Client: The target is an S24 family peptidase from Erwiniaceae, possibly just one domain of it: MGFPSPAQDYIEKSISLDELCISKPHATYFMKAGRNAPTVAIVEGALLVVDSSMTPSDGAVVCAIEEGELVLRRYVKRPVHGLAELEPPCRFTAITSEEEKRNEDQTVWGVVNWWLTPASASDLICVRV

The starting minibinder is: NAELLEGPSLEGMLAQAEEIADIITESYIRQGMSPEEAERVRKELVEKLKAEFRRLWEKDEAELRNN

Backbone model:
């Protein structure tokens, strides 16, 4: 007899986890990661689930708009409010008091809720921040 | 750094079920699953994901209507 069929195990796990990861489907966007971010276990080509209705917490991974492009950043509240690159050198861009007043929605599109990576798709990663 | 695939819509979520199933089964093939078994898994995953996405969408739609 060959290997047991792992397909049934993965099917059962995948269905349960996916239910937990999409709580606001009317505010959910699907995106694809354009480069690796190993610090947060995101691989190029990973499917990203972005919730535009969530308020980001300190340290959350967010999707933002910089220079007309959608980028992944770490949201930082302290010591200075702003966005940091996910990988070294982790360059930081402050969000000014004026941007806060106008509304950071123009810069931050949404919080990356979870992602599915091609390299280890049998283990879905759900980030609850 | 990121490419938008689908915005919020039931049709978009259902289309993403296919992509998700492809990603999962490509990983299984890399780990040694035969292409025939992977296709069977892909079909089952697509059906289960679509059912779950439809359920979640309908639940959220009912909640929005109550506002």
């Amino acid at each position: 007899m060959g290997f047991p069929s792992p397909a049934q195990d993965y099917i059962e796990k995948s269905i349960s986890l996916d239910e937990l990861c999409i709580s606001k489907p009317h505010a959910t966007y699907f995106m694809k990661a354009g480069r690796n971010a190993p610090t947060v276990a995101i691989v190029e080509g990973a499917l990203l689930v972005v919730d535009s209705s969530m308020t980001p917490s300190d340290g959350a991974v967010v999707c933002a708009i910089e220079e007309g492009e959608l980028v992944l950043r770490r949201y930082v509240k302290r010591p200075v409010h702003g966005l940091a690159e996910l990988e070294p050198p982790c360059r930081f861009t402050a969000i000014t008091s004026e941007e806060e007043k106008r509304n950071e929605d123009q810069t931050v599109w949404g919080v990356v809720n979870w992602w599915l990576t091609p390299a280890s798709a049998s283990d879905l990663i759900c980030v609850r921040v | 750094n990121a490419e938008l695939l689908e915005g919020p819509s039931l049709e978009g979520m259902l289309a993403q079920a296919e992509e998700i199933a492809d990603i999962i089964t490509e990983s299984y093939i890399r780990q040694g699953m035969s292409p025939e078994e992977a296709e069977r898994v892909r079909k089952e995953l697509v059906e289960k994901l679509k059912a779950e996405f439809r359920r979640l969408w309908e639940k959220d739609e009912a909640e929005l209507r109550n506002n």

Consultant: Every structure and every change in binding I describe is a computed prediction, not a measurement.

Client: Give me a call on E61I with L64F in the binder: keep, cut, or indifferent?

Consultant: Cut; predicted binding worsens. Both positions lie in the binder's second helix and originally rest against the target's loop residue H26. The variant has no reliable placement, so its contacts can't tell us whether losing the charge or adding a ring matters more.

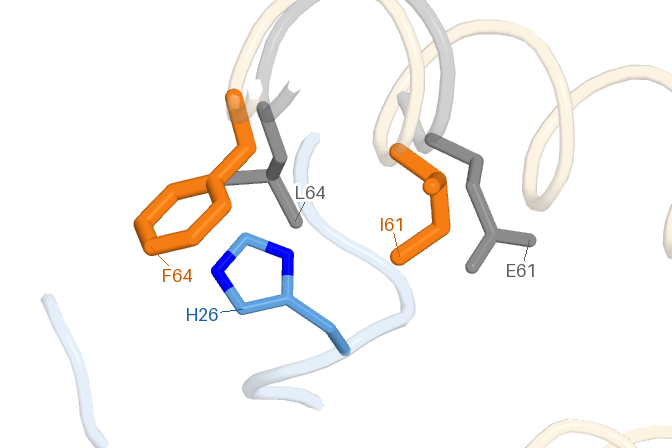
L64F and E61I near the target's H26, with old side chains gray, new ones orange and target residues blue. Dashes in these pictures mark polar contacts in a single prediction; a bond that most other predictions lack is treated as absent in the text.

Client: Is binding impaired by I23N with E61F?

Consultant: Yes, impaired in the prediction. The binder's I23, in its first helix, lies against the target's L116 and P118, while E61 meets target H26. The variant's position is uncertain. Polar asparagine may suit that greasy patch poorly, but E61F could also contribute.

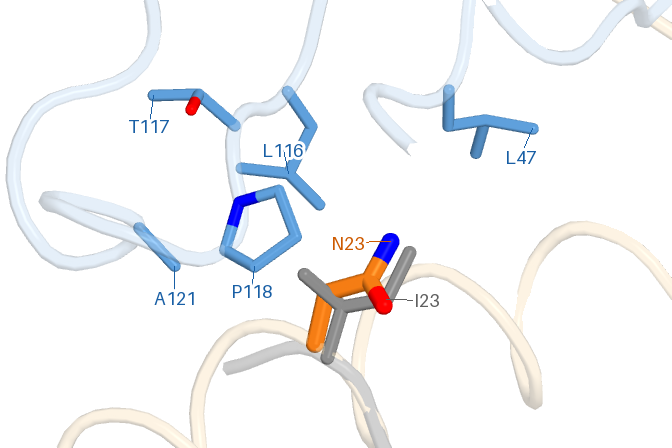
I23N near target L47, L116 and P118, with the variant laid onto the earlier design's pose.

Client: Does N1W with W57L give this binder better affinity than the current lead has?

Consultant: No, poorer predicted affinity, with no dependable bound structure. The binder's N1 makes a backbone hydrogen bond to target G34, and W57, in the second helix, covers target P25 and H26. Leucine may be a poor substitute for that broad ring, though the bulky new terminus is another suspect.

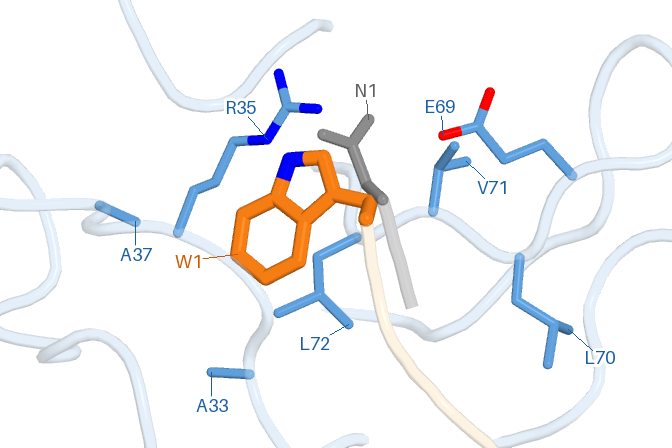
N1W near target A33, R35 and L70.

Client: Keep, cut, or indifferent on L4E with L49R?

Consultant: Cut; modelled binding worsens. L4, on the binder's strand, nestles against target Y29 and M31, and L49, in the second helix, touches target residue 15. The variant doesn't settle convincingly. Both mutations put charge into nonpolar contacts, which is probably costly.

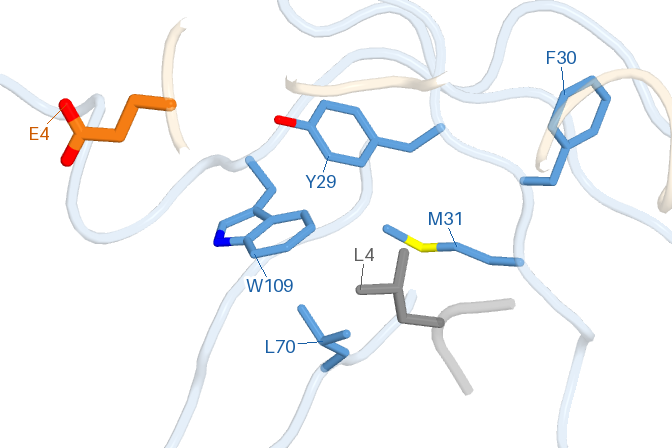
L4E near target Y29, F30 and M31, with the variant laid onto the earlier design's pose.

Client: Is binding impaired by S27F with Y28N?

Consultant: Yes, it's predicted to be impaired. In the binder's first helix, S27 only grazes target P118, A119 and S120, while Y28 leans on target Y10. No trustworthy arrangement emerges afterward. Losing the aromatic contact or crowding the serine's site could each explain it.

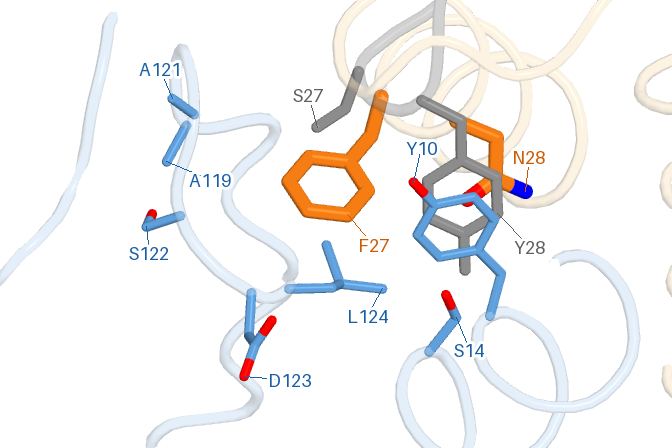
S27F and Y28N near target Y10, S14, A119 and L124.

Client: Does L5W with F53M give better affinity than the current lead has?

Consultant: No, computed affinity is poorer, and the docking is uncertain. The binder's L5 pairs its backbone with target F30 and fits against F30, M31 and K32. F53, in the second helix, contacts target I22. Tryptophan may crowd the paired strands, and methionine gives up a rigid ring.

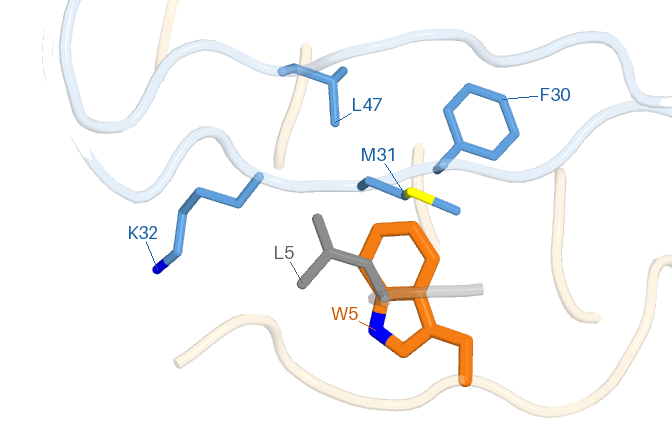
L5W near target F30, M31 and K32, with the variant laid onto the earlier design's pose.

Client: What's your call on E6A with D60E?

Consultant: Keep; predicted binding improves, and this becomes the current lead. On the binder's strand, A6 retains the backbone hydrogen bond and contact with target F30, so the glutamate seems dispensable. In the second helix, E60 keeps aspartate's contacts with target P25 and H26, including hydrogen bonds to H26 and its backbone, and also reaches K24. The longer acid plausibly fits that loop better, though either mutation could supply the gain.

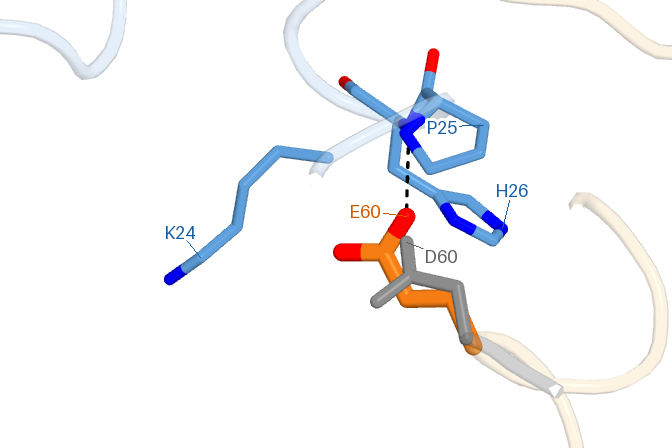
D60E beside target K24, P25 and H26.

Client: Is binding impaired by S27R with Y28W?

Consultant: Yes, impaired in the model. In the current lead, the binder's S27 touches target A121 and Y28 touches target S14. Arginine merely brushes target A119 and D123, while tryptophan meets target P6 instead. The binder's E60 also loses a hydrogen bond to target H26, so the disturbance seems to spread.

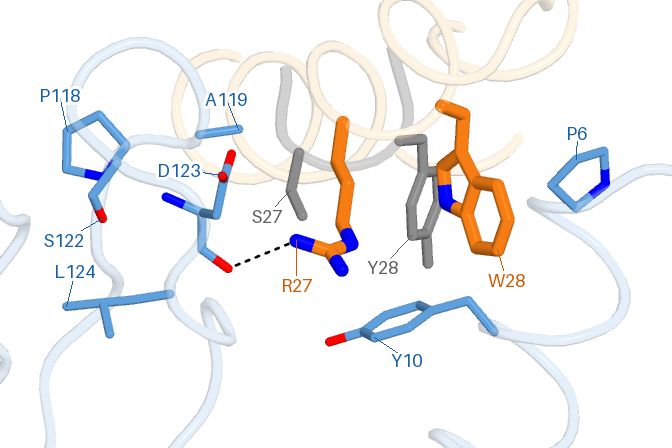
Y28W and S27R near target P6, Y10, A119 and D123.

Client: Does L5W with L56V improve on the current lead's affinity?

Consultant: No, far poorer predicted affinity, without a credible bound position. The binder's L56, in the second helix, only skims target I22 and P25, whereas L5 sits closely against target F30, M31 and K32. A second loss involving L5W makes it the likelier culprit, although it hasn't appeared alone.

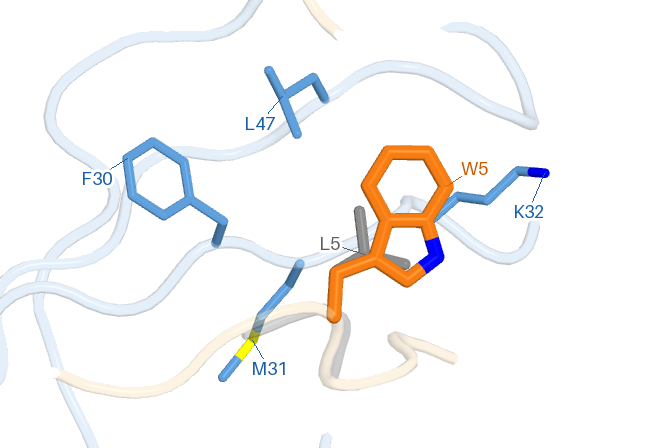
L5W near target F30, M31, K32 and L47.

Client: Keep, cut, or indifferent on E61M with L64I?

Consultant: Cut; computed binding worsens sharply. In the current lead, the binder's E61 hydrogen-bonds to target H26 and L64 rests against it. The variant can't be placed with confidence. Methionine can't reproduce that polar bond, and isoleucine's branching may suit the helix less well.

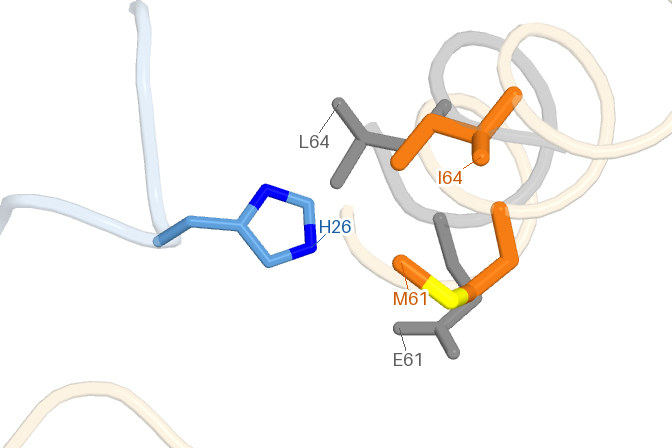
E61M and L64I near target H26.

Client: Is binding impaired by A2V with M13L?

Consultant: Not at all; it's predicted to be enhanced, and both mutations join the current lead. On the binder's strand, A2 touches only target L70. Valine keeps the backbone hydrogen bond there and adds target M31, V71 and L72. In the first helix, L13 retains target F30 but loses methionine's contacts with I22 and P25. I infer that valine helps by filling a hydrophobic pocket, though its effect isn't isolated.

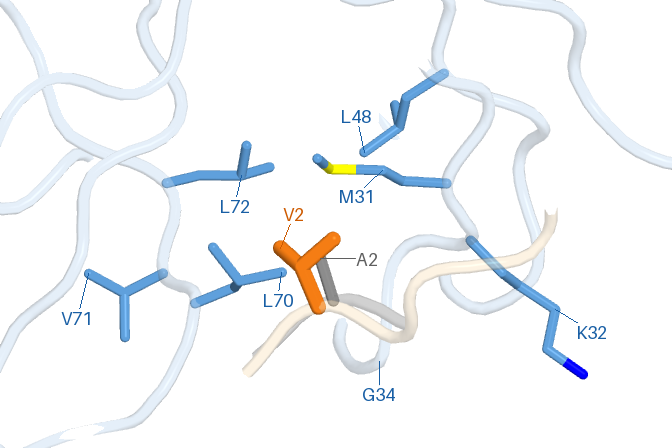
A2V among target M31, L48, L70, V71 and L72.

Client: Does E19A with F53L give better affinity than the current lead has?

Consultant: No, poorer modelled affinity. Position 19, in the binder's first helix, makes no lasting target contact either way. Leucine at 53 scarcely reaches target I22, which phenylalanine covers. New first-helix contacts with target T117 and P118 apparently don't compensate. Together with the F53M step, this suggests the ring is useful.

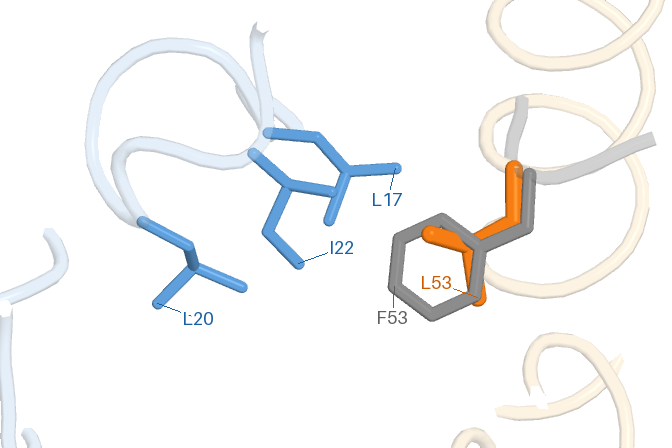
F53L near target L17, L20 and I22.

Client: Give me a call on K48R with E60V.

Consultant: Cut; predicted binding is far worse, and the complex is poorly defined. The binder's K48, in the second helix, has no stable target contact in the current lead. E60 lies along target K24, P25 and H26 and hydrogen-bonds to H26. Valine has neither that reach nor a polar tip, making it the probable cause.

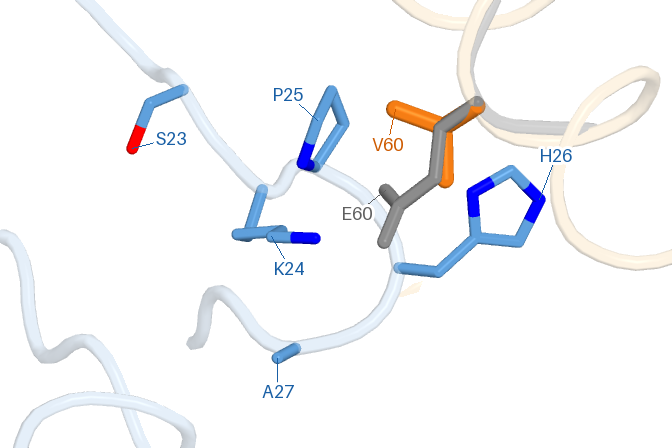
E60V near target K24, P25 and H26, with the variant laid onto the earlier design's pose.

Client: Is binding impaired by E3Q with I20V?

Consultant: No, it's preserved in the prediction, and the current lead stays. On the binder's strand, Q3 loses the salt bridge and side-chain contact with target K32 but keeps the backbone hydrogen bond. In the first helix, V20 holds target L116 and lets go of L47, while the binder's Y28 picks up target I11. The salt bridge appears expendable.

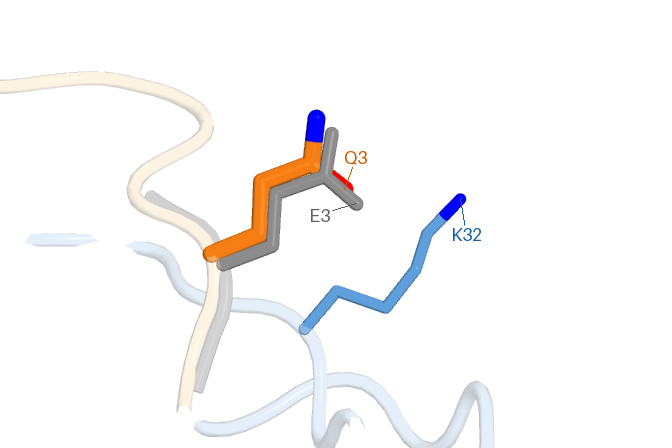
E3Q beside target K32.

Client: Does L5A with E61R give better affinity than the current lead has?

Consultant: No, computed affinity is far poorer, with no reliable placement. Alanine removes most of the binder side chain lying against target F30, M31 and K32. E61 now makes only glancing contact with target H26, but arginine reverses its charge. Both positions have featured in earlier losses, so I can't divide the blame.

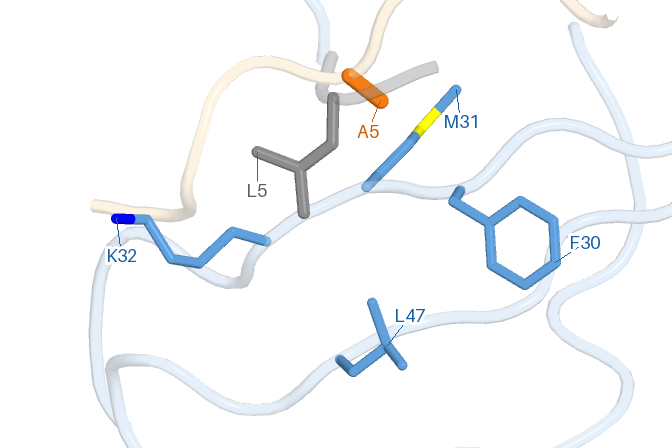
L5A near target F30, M31 and K32, with the variant laid onto the earlier design's pose.

Client: Keep, cut, or indifferent on E3Y with K48R?

Consultant: Indifferent; predicted binding is flat, so neither carries forward. The binder's Y3 keeps the backbone bond to target K32, trading the salt bridge for contact with G34. R48 lightly brushes target I11 and L17, where lysine makes no lasting contact. Its apparent harmlessness here strengthens the case against E60V.

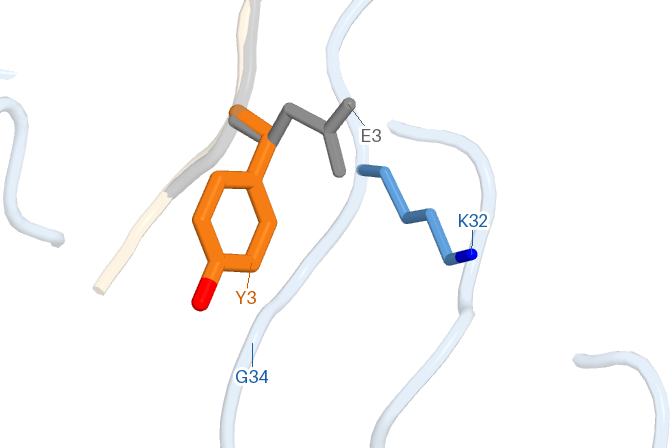
E3Y beside target K32 and G34.

Client: Is binding impaired by N1D with Q16G?

Consultant: Not at all; modelled binding is enhanced, giving a new current lead. The binder's D1 keeps the backbone bond to target G34. In the first helix, G16 gives up most of glutamine's contact with target F30. Along that helix, L13 gains target I22, I23 gains target L124, and S27 hydrogen-bonds to target S122's backbone. Meanwhile, binder I20 loses target L116, and binder E3 loses its salt bridge and side-chain contact with K32. Glycine may let the helix reseat, but neither mutation can be credited alone.

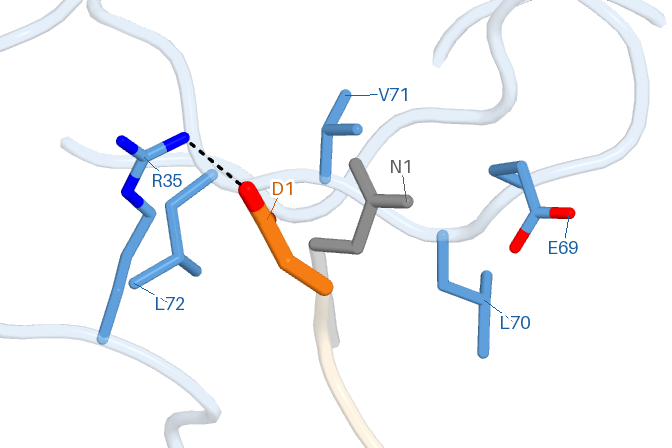
N1D near target R35, E69 and L70.

Client: Does G12Y with E47I give better affinity than the current lead has?

Consultant: No, far poorer predicted affinity. The binder's G12, in the first helix, just skims target F30; neither the tyrosine nor either residue at 47, in the second helix, holds a target contact. Elsewhere, binder L13 loses target I22, and binder I23 swaps target L116 and L124 for K32. Binder I20 and F53 gain target F30 and L17, respectively. The damage looks indirect, perhaps through displacement of the first helix.

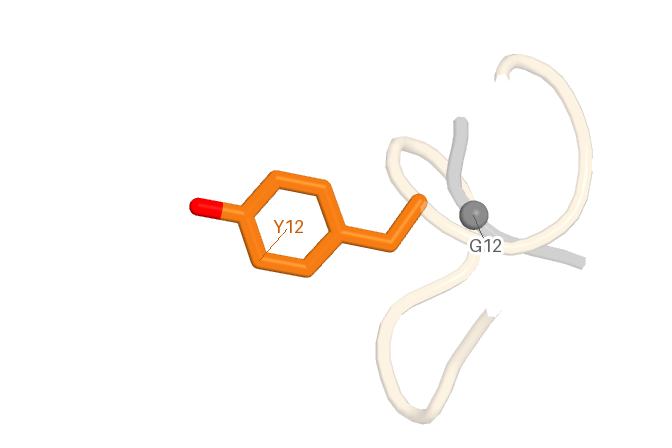
G12Y, with no target residue close enough to be drawn.

Client: What's your call on L5I with E44S?

Consultant: Cut; predicted binding worsens. The binder's I5 keeps leucine's backbone bond and contacts with target F30, M31 and K32, and position 44, in the second helix, stays clear of the target. The local contacts don't explain the loss, but the binder shifts. Again its L13 loses target I22 and its I23 trades target L116 and L124 for K32, while its I20 gains F30 and its S27 gains P118.

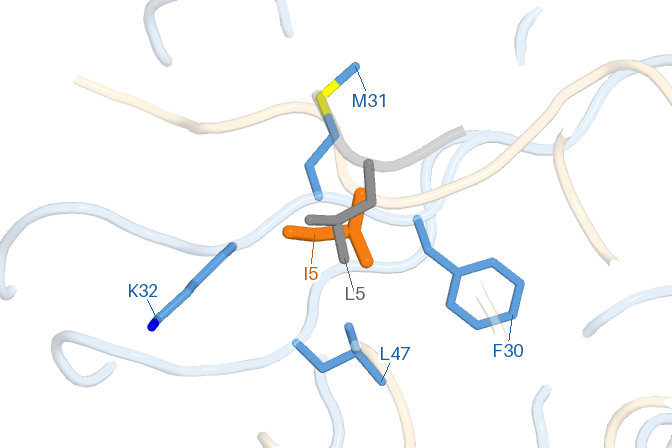
L5I near target F30, M31, K32 and L47.

Client: Which design comes out best?

Consultant: The one carrying N1D, A2V, E6A, M13L, Q16G and D60E. It is predicted to bind far better than the start, with a confidently modelled interface.

Its sequence is: DVELLAGPSLEGLLAGAEEIADIITESYIRQGMSPEEAERVRKELVEKLKAEFRRLWEKEEAELRNN

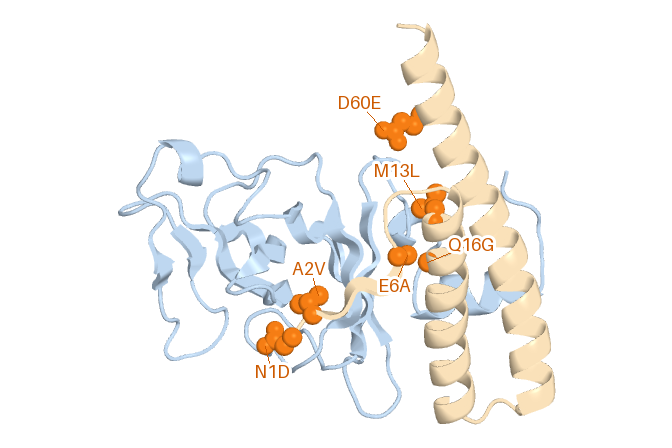
The whole final complex, with the target pale blue, the binder pale orange and side chains that differ from the start as orange spheres.

Client: So what does this target want from a binder?

Consultant: The predictions favor three areas of contact, with the caveat that the mutations all come in pairs. First is a binder strand whose backbone bonds to target F30, K32, G34 and L70. It favors valine at 2 for the pocket of target M31, L48, L70, V71 and L72, and leucines at 4 and 5. Position 3 tolerates varied side chains, and alanine suffices at 6.

Second is a hydrophobic face on the binder's first helix: L13 against target I22 and F30, I20 against L47, and I23 against L47, L116 and L124. Small residues at binder positions 12, 16 and 27 go with this fit, as does Y28 against target Y10.

Third, the binder's second helix holds the target's loop from I22 to H26. The predictions favor aromatic F53 and W57, L64 beside target H26, and an acid at 60 that hydrogen-bonds to that histidine, with glutamate in the best design.

They argue against putting polar or charged residues into the hydrophobic contacts, adding bulk at binder positions 12 and 27, or removing the acid at 60. Every variant replacing the binder's L5 or E61 is also predicted to bind worse, so both are best left alone.